The target is a bacterial HigA family addiction module antidote protein.

Target sequence: MTHHKLPPIYPGEILKEEFLDPMGITPYRLAKDIGVPQIHISQILHGKRSITPITAIRLGLYFGNSPQFWMNLQTDYELEILEDKAEQEGKKASIKVTRPDGNVVTFGGNMPRGEETEPMASGVG

Starting antibody Fv, numbered sequentially along each chain: VH: EVQLVESGGGLVQPGGSLRLSCAASGFTVDKYYMHWVRKAPGKGLEWVARIYLKSGTTRYADSVKGRFTISADTSKNTAYLQMNSLRAEDTAVYYCSRLIKNEIHGLDYWGQGTLVTVSS VL: DIQMTQSPSSLSASVGDRVTITCRASQDIYFFVAWYQEKPGKAPKLLIYSATSLQSGVPSRFSGSRSGTDFTLTISSLQPEDFATYYCQQFPVYFSTFGQGTKVEIK

Structure prediction before any mutation:
């Protein structure tokens, strides 16, 4: 069995591949139509600029989807990048947190992004 | 009212060809990703192909790449699946469906399916 | 390539039971998961999209959840009409795959 871990999908890739290219919309036209500098769109498409909440609102209005769709893309990407960094760099990139019960937990490796706390109500103390 | 109606299924010999149609009503096919999904006897669902007609962008499952062609005709509001070099393992019920508008996943409407049988 | 491993392949349950079906992706697929219900002789029906969003017209006893690359469909109180086969589906940028399916049978 051969495993290939694909690189994280940055939000600009989704914007290009699933929206702009299929709809025949150029980056220039997008920037003009949503009222942002063309350099901002170029940077988002090349993974050099985050989608901010205001940009997510503009994209949502333009494409007819929710701003949350764009924010979720950005959030998932950023968490995956941090997860990959922790795997590659070990202790230097790991994040340790002490819970209210005194337990120390570590972010890194296989910690899922959607797993915020254990289901137990251990924080009641 | 959104409806999708597949047609064109039937019995065909290995190596043969068949063209499936998916007539859409209640929406225009060129504003949506349209998909084909199949279910072979005793097996699960298998994604086959998708198209966004406005750009002509297509994607295919590896199992059908080179043999199947997805297309659409805006004037008839109809999507098509041209199936060539058919094999016994292509025997399945073929569904057309559409992707939720302005999403990248979620097939919200499906046709009733059309049966393709590839047998000697 | 991304594999969706669905479990269990089948289960037996009684009306009123809480049923949980899991799909695990072989790598991070973000929130790009949908869940479908299939009954014999009928087309699949979309239940959940974007991992957690309930499709219009689907009863609220159905819910979806995500923990990393583990995705779960839950039926909080199984009804007679819920005996069916359930599939997860993922949508990466280039192609789509379904899980193997989970058949929910009456006990």
């Amino acid at each position: 069995m051969t495993h290939h871990k694909l690189p994280p999908i940055y939000p600009g890739e989704i914007l290009k591949e699933e929206f702009l290219d299929p709809m025949g919309i150029t980056p220039y036209r997008l920037a003009k139509d949503i009222g942002v500098p063309q350099i901002h769109i170029s940077q988002i498409l090349h993974g050099k600029r985050s989608i901010t909440p205001i940009t997510a609102i503009r994209l949502g209005l333009y494409f007819g989807n929710s701003p949350q769709f764009w924010m979720n893309l950005q959030t998932d990407y950023e968490l995956e990048i941090l997860e990959d960094k922790a795997e590659q760099e070990g202790k230097k990139a790991s994040i340790k947190v002490t819970r209210p019960d005194g337990n120390v937990v570590t972010f890194g490796g296989n910690m899922p992004r959607g797993e915020e706390t254990e289901p137990m109500a251990s924080g009641v103390g | 009212e959104v409806q999708l109606v597949e047609s064109g299924g039937g019995l065909v010999q290995p190596g043969g060809s068949l063209r499936l149609s998916c007539a859409a009503s209640g929406f225009t096919v060129d504003k949506y990703y349209m998909h084909w999904v199949r279910k072979a006897p005793g097996k699960g669902l298998e994604w086959v192909a998708r198209i966004y007609l406005k750009s002509g962008t297509t994607r295919y499952a590896d199992s059908v790449k080179g043999r199947f062609t997805i297309s659409a005709d805006t004037s008839k509001n109809t999507a098509y699946l041209q199936m060539n070099s058919l094999r016994a393992e292509d025997t399945a019920v073929y569904y057309c469906s559409r992707l939720i508008k302005n999403e990248i996943h979620g097939l919200d409407y499906w046709g009733q399916g059309t049966l393709v049988t590839v047998s000697s | 390539d991304i594999q969706m491993t669905q479990s269990p392949s089948s289960l037996s349950a009684s009306v009123g039971d809480r049923v949980t079906i899991t799909c695990r992706a072989s790598q991070d697929i973000y929130f790009f998961v949908a869940w479908y219900q299939e009954k014999p002789g009928k087309a699949p029906k979309l239940l959940i999209y974007s991992a957690t969003s309930l499709q219009s017209g689907v009863p609220s006893r159905f819910s979806g959840s995500r923990s990393g690359t583990d995705f779960t469909l839950t039926i909080s109180s199984l009804q007679p009409e819920d005996f069916a086969t359930y599939y997860c589906q993922q949508f990466p940028v280039y192609f789509s795959t379904f899980g193997q399916g989970t058949k929910v049978e009456i006990k």

All structures and outcomes here are computed predictions, untested by experiment.

Q: Is it harmful or helpful to mutate VH Y to D at position 52 and I to F at position 104?

A: Very harmful, the prediction suggests. VH Y52 rests on the target's P22, while VH I104 nestles against its I14, E18 and F69. The variant has no reliable placement. Aspartate may suit proline poorly, or phenylalanine may crowd its site.

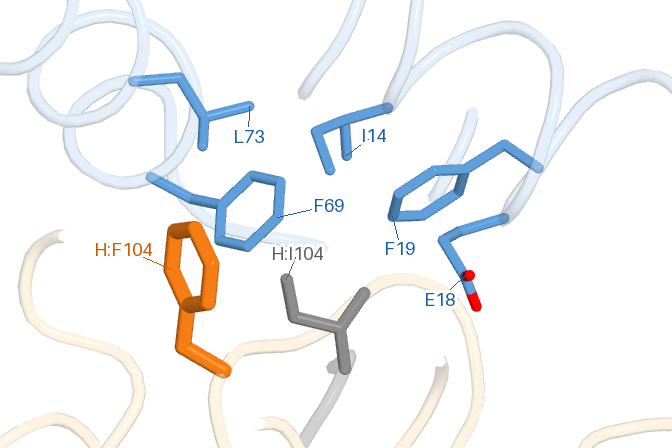
VH I to F at position 104, overlaid on the baseline pose, with the old side chain gray, the new one orange, and target I14, E18, F19 and F69 blue. These views use one predicted model apiece and draw its polar contacts as dashes; the text follows the consensus of the predictions, so the two can differ.

Q: Should I expect VL Y to W at position 30 and F to W at position 31 to boost binding?

A: No, expect a steep decline. VL Y30 lies along the target's I9, D76 and Y77, hydrogen bonding to its I9 backbone and E80. VL F31 touches target F69, N72 and L73. Adjacent tryptophans may be too bulky, though no trustworthy pose emerges to confirm it.

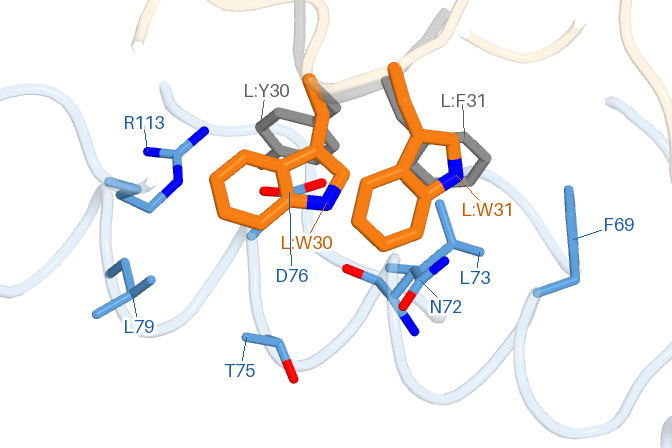
Both VL tryptophan mutations, overlaid on the baseline pose near target F69, L73 and D76.

Q: With VH Y to L at position 33 and VL Y to I at position 94, is predicted binding stronger or weaker?

A: Much weaker. VH Y33 only grazes the target, while VL Y94 hydrogen bonds to its E13. Isoleucine's side chain cannot make that bond, but with the variant's position uncertain, the cause stays open.

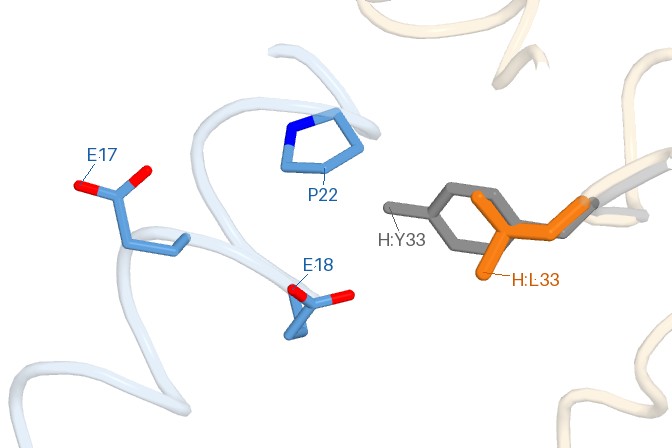
VH Y to L at position 33, overlaid on the baseline pose near target E17, E18 and P22.

Q: Good or bad for binding: VH R to F at position 59 and VL F to L at position 31?

A: Predicted to be very bad, with no credible docking. Phenylalanine removes a positive charge near the target's E17, and leucine replaces the ring against its F69 and L73. Either could matter.

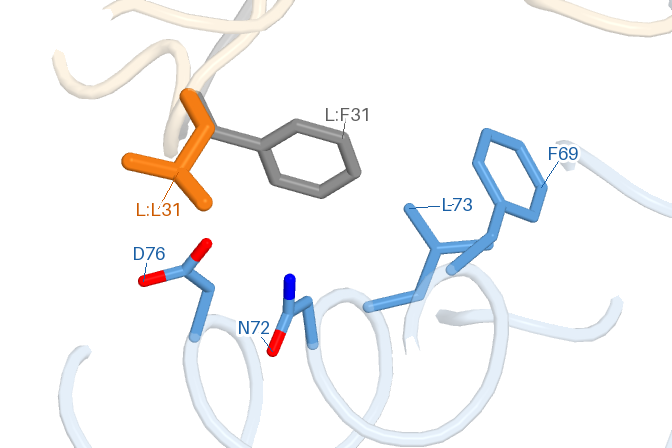
VL F to L at position 31, overlaid on the baseline pose near target F69, N72 and L73.

Q: Do VL D to L at position 28 and Y to G at position 94 improve or worsen binding?

A: They improve predicted binding, and both enter the baseline. VL D28 has a salt bridge to the target's R113 but sits near its negative E80 and E83. Leucine gives up the bridge and plausibly relieves repulsion, touching target P8, D76 and E80. Glycine trades tyrosine's bond to target E13 for a backbone hydrogen bond to E18.

The pose also shifts: VH Y33 gains a hydrogen bond to the target's E18 backbone, while VH N102 loses its bonds to F63 and N65. Neither mutation can claim sole credit.

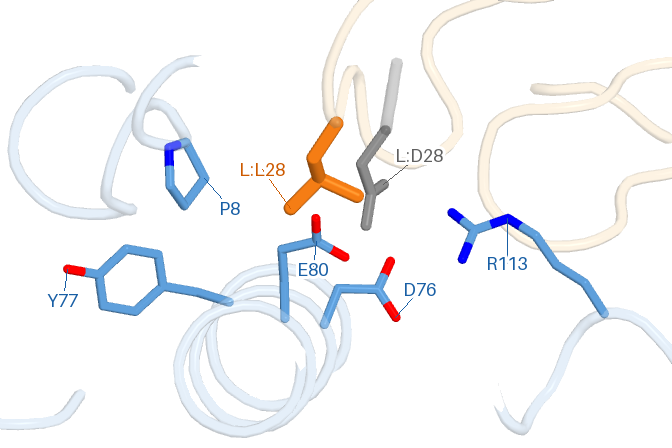
VL D to L at position 28, with target P8, D76, E80 and R113.

Q: Do VH Y to F at position 52 and VL Y to L at position 30 damage binding?

A: They do, severely, in a prediction that finds no dependable pose. VH 52 keeps a ring, which in the baseline meets target P22 and M23, but loses its hydroxyl. VL 30 loses both its ring and its bond to the target's I9 backbone. Hydrophobicity alone seems insufficient for at least one site.

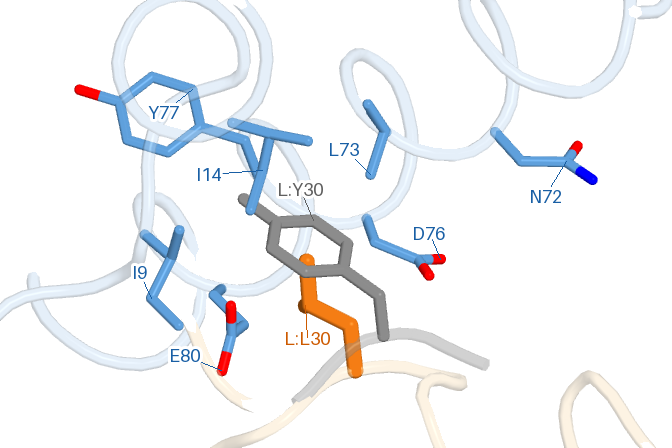
VL Y to L at position 30, with target I9, I14, L73 and Y77.

Q: Are VH R to H at position 59 and VL F to Y at position 32 harmful or helpful?

A: Apparently very harmful, leaving the modelled placement uncertain. Baseline VH R59 now forms a salt bridge with target E17, which shorter, mostly neutral histidine would struggle to keep. VL F32 sits among the target's I14, F69 and L73, an oily setting that may resist a hydroxyl.

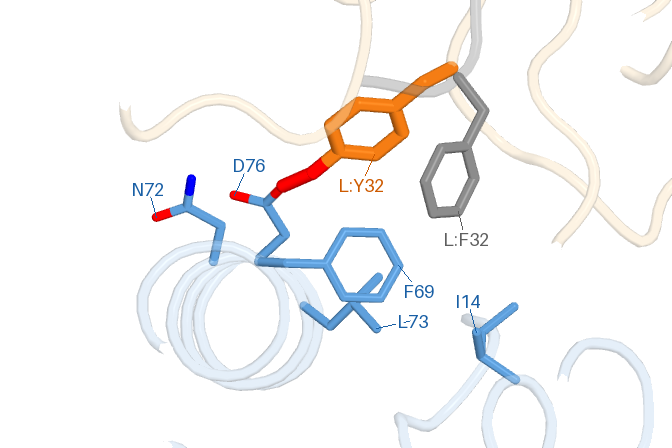
VL F to Y at position 32, with target I14, F69 and L73.

Q: Should I expect a boost from VH I to Y at position 104 and VL Y to M at position 30?

A: No, expect a large drop, with no convincing pose. Tyrosine may crowd the spot where VH I104 meets target E18 and F19. Flexible methionine may poorly replace VL Y30's flat face across target I9, I14 and L73.

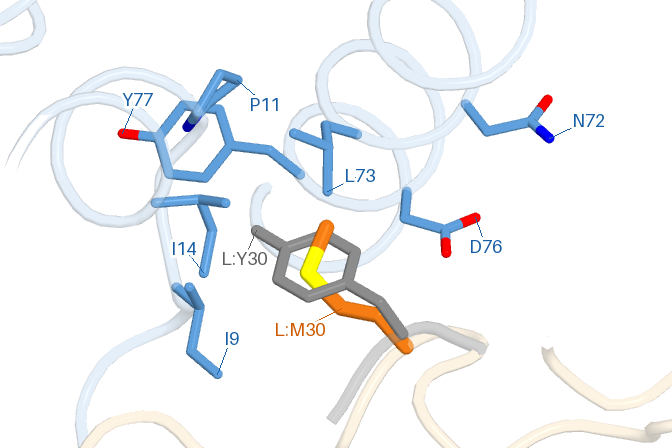
VL Y to M at position 30, with target I9, I14, L73 and Y77.

Q: With VH Y to L at position 33 and VL Y to F at position 30, is predicted binding stronger or weaker?

A: Neither; it is about equivalent, so the baseline stays. VH L33 loses the hydrogen bond to the target's E18 backbone. VL F30 loses the bond to its I9 backbone and contact with Y77, yet still covers I9, I14, L73 and D76. VH R50 gains a bond to the target's E17 backbone, perhaps compensating.

This suggests that VL 30's ring matters more than its hydroxyl. VH L33 is also tolerable here, hinting that VL I94 was the trouble in round three, though the baseline has since changed.

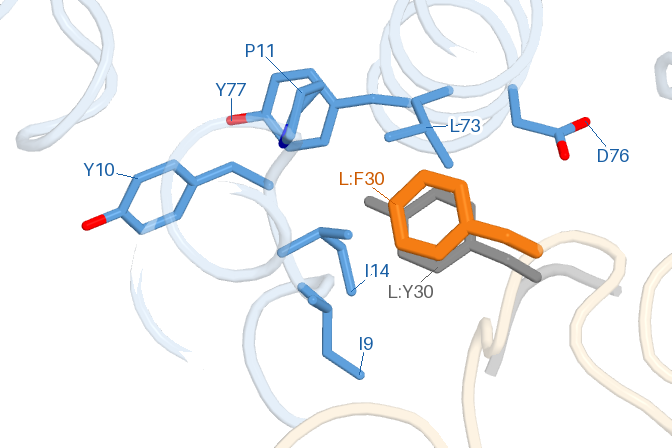
VL Y to F at position 30, with target I9, I14, L73 and D76.

Q: Good or bad for binding: VH R to S at position 59 and VL Y to Q at position 30?

A: Very bad, as modelled, with no reliable placement. Serine cannot replace the salt bridge to target E17, and glutamine offers a polar amide to the hydrophobic surface around target I9 and L73. Both losses plausibly hurt.

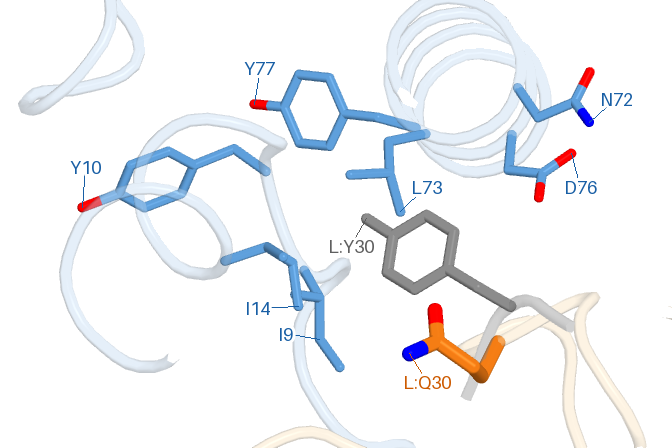
VL Y to Q at position 30, with target I9, I14, L73 and Y77.

Q: Do VH T to W at position 57 and VL P to I at position 92 improve or worsen binding?

A: They improve it in the prediction, and both are kept. VH T57 touches the target's P22, whereas tryptophan spans D21 as well. VL P92 only brushes target E18, whereas isoleucine reaches the hydrophobic I9 and I14. Neighboring VL V93 loses contact with target I14 but gains a backbone bond to E18. Broader nonpolar coverage probably explains the gain.

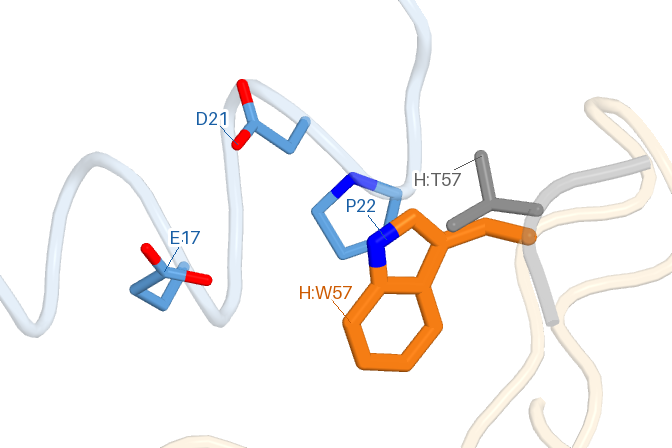
VH T to W at position 57, with target E17, D21 and P22.

Q: Do VH R to Y at position 50 and Y to M at position 52 damage binding?

A: They do; predicted binding suffers badly and the pose becomes uncertain. The pair removes VH R50's salt bridge to target E18 and the ring against target P22 and M23, so either charge or shape could be responsible.

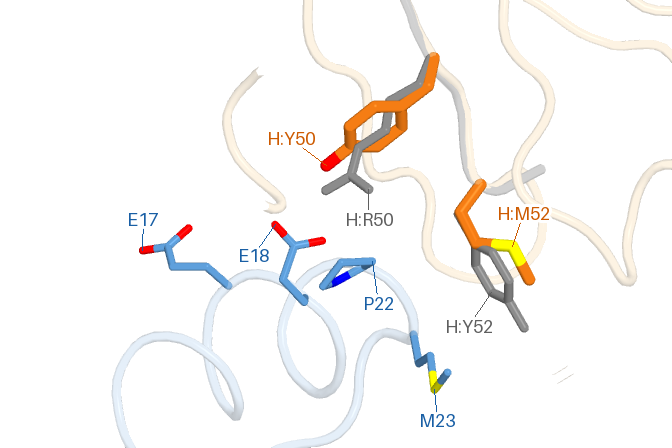
VH R to Y at position 50 and Y to M at position 52, overlaid on the baseline pose near target E18, P22 and M23.

Q: Are VH K to F at position 101 and VL F to N at position 31 harmful or helpful?

A: Helpful, the prediction suggests, and both join the baseline. VH K101 has no consistent contact, but phenylalanine settles against the target's hydrophobic F19 and M23. VH N102 regains its bonds to target F63 and N65. Meanwhile, VL N31 gives up the old ring's contacts with target F69, N72 and L73, so that ring is dispensable here. The new VH contacts are a plausible source of the gain, though neither mutation is tried alone.

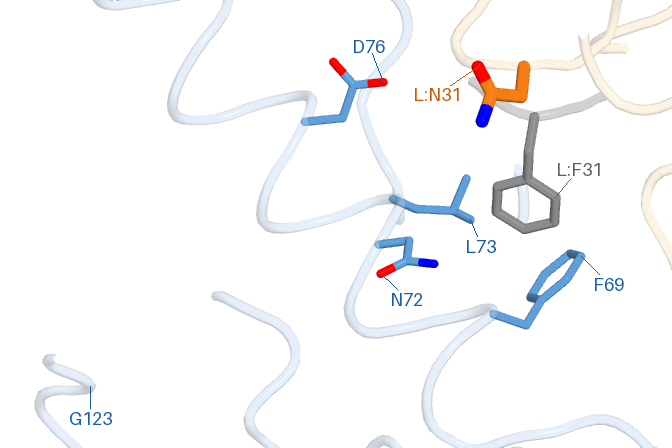
VL F to N at position 31, with target F69, N72 and L73.

Q: Should I expect VH Y to F at position 33 and VL L to E at position 28 to boost binding?

A: No, expect a sharp decline. VH F33 touches target P22 but loses the bond to its E18 backbone, and VH N102 loses its bond to target F63. VL E28 puts a negative charge back beside the target's E80. Repulsion is the likelier culprit, since VH 33 lost its hydroxyl in round nine without a net penalty.

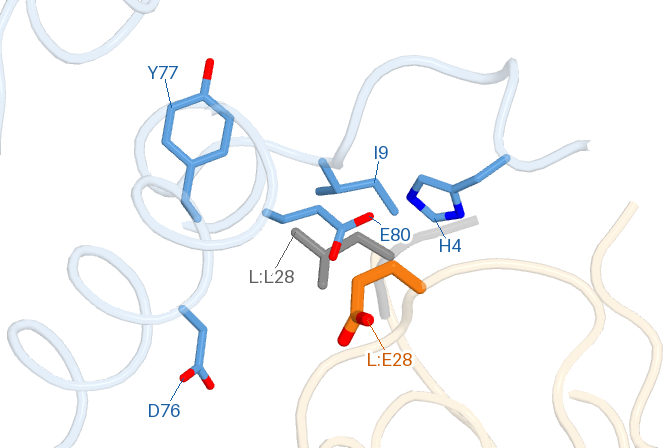
VL L to E at position 28, with target D76, Y77 and E80.

The best design comes from round thirteen and carries VH W57 and F101 with VL L28, N31, I92 and G94. It is predicted to bind far better than the start, with moderate confidence in its interface.

Final sequence: VH: EVQLVESGGGLVQPGGSLRLSCAASGFTVDKYYMHWVRKAPGKGLEWVARIYLKSGWTRYADSVKGRFTISADTSKNTAYLQMNSLRAEDTAVYYCSRLIFNEIHGLDYWGQGTLVTVSS VL: DIQMTQSPSSLSASVGDRVTITCRASQLIYNFVAWYQEKPGKAPKLLIYSATSLQSGVPSRFSGSRSGTDFTLTISSLQPEDFATYYCQQFIVGFSTFGQGTKVEIK

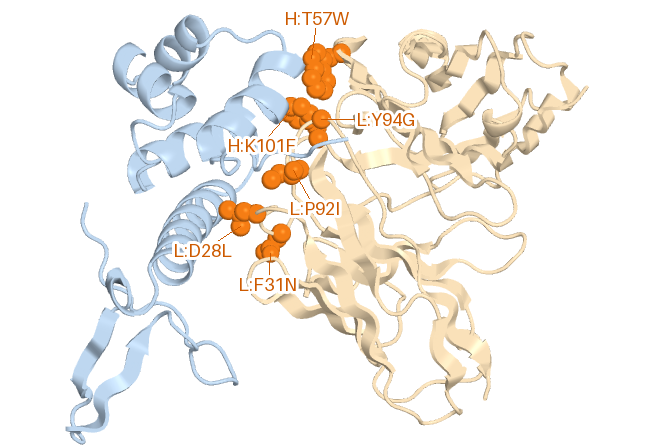
The final complex, with the target pale blue, the binder pale orange and mutated side chains as orange spheres.

For this target, the predictions favor hydrophobic coverage of two patches. Around its I9, I14 and L73, they favor tyrosine or phenylalanine at VL 30, alongside VL F32, I92 and V93. Around its F19, P22 and M23, they favor aromatic VH Y52, W57 and F101.

Charge should complement the target's acids, with VH R50 facing E18, VH R59 facing E17 and VL R66 facing D76. VL G94 and VH N102 add backbone hydrogen bonds to target E18 and N65, respectively.

The predictions argue against an acid at VL 28 beside target E80, a nonaromatic residue or tryptophan at VL 30, an aromatic at VH 104, and replacing VH R50, Y52 or R59. All these lessons come from paired mutations, so each position's individual role remains an inference.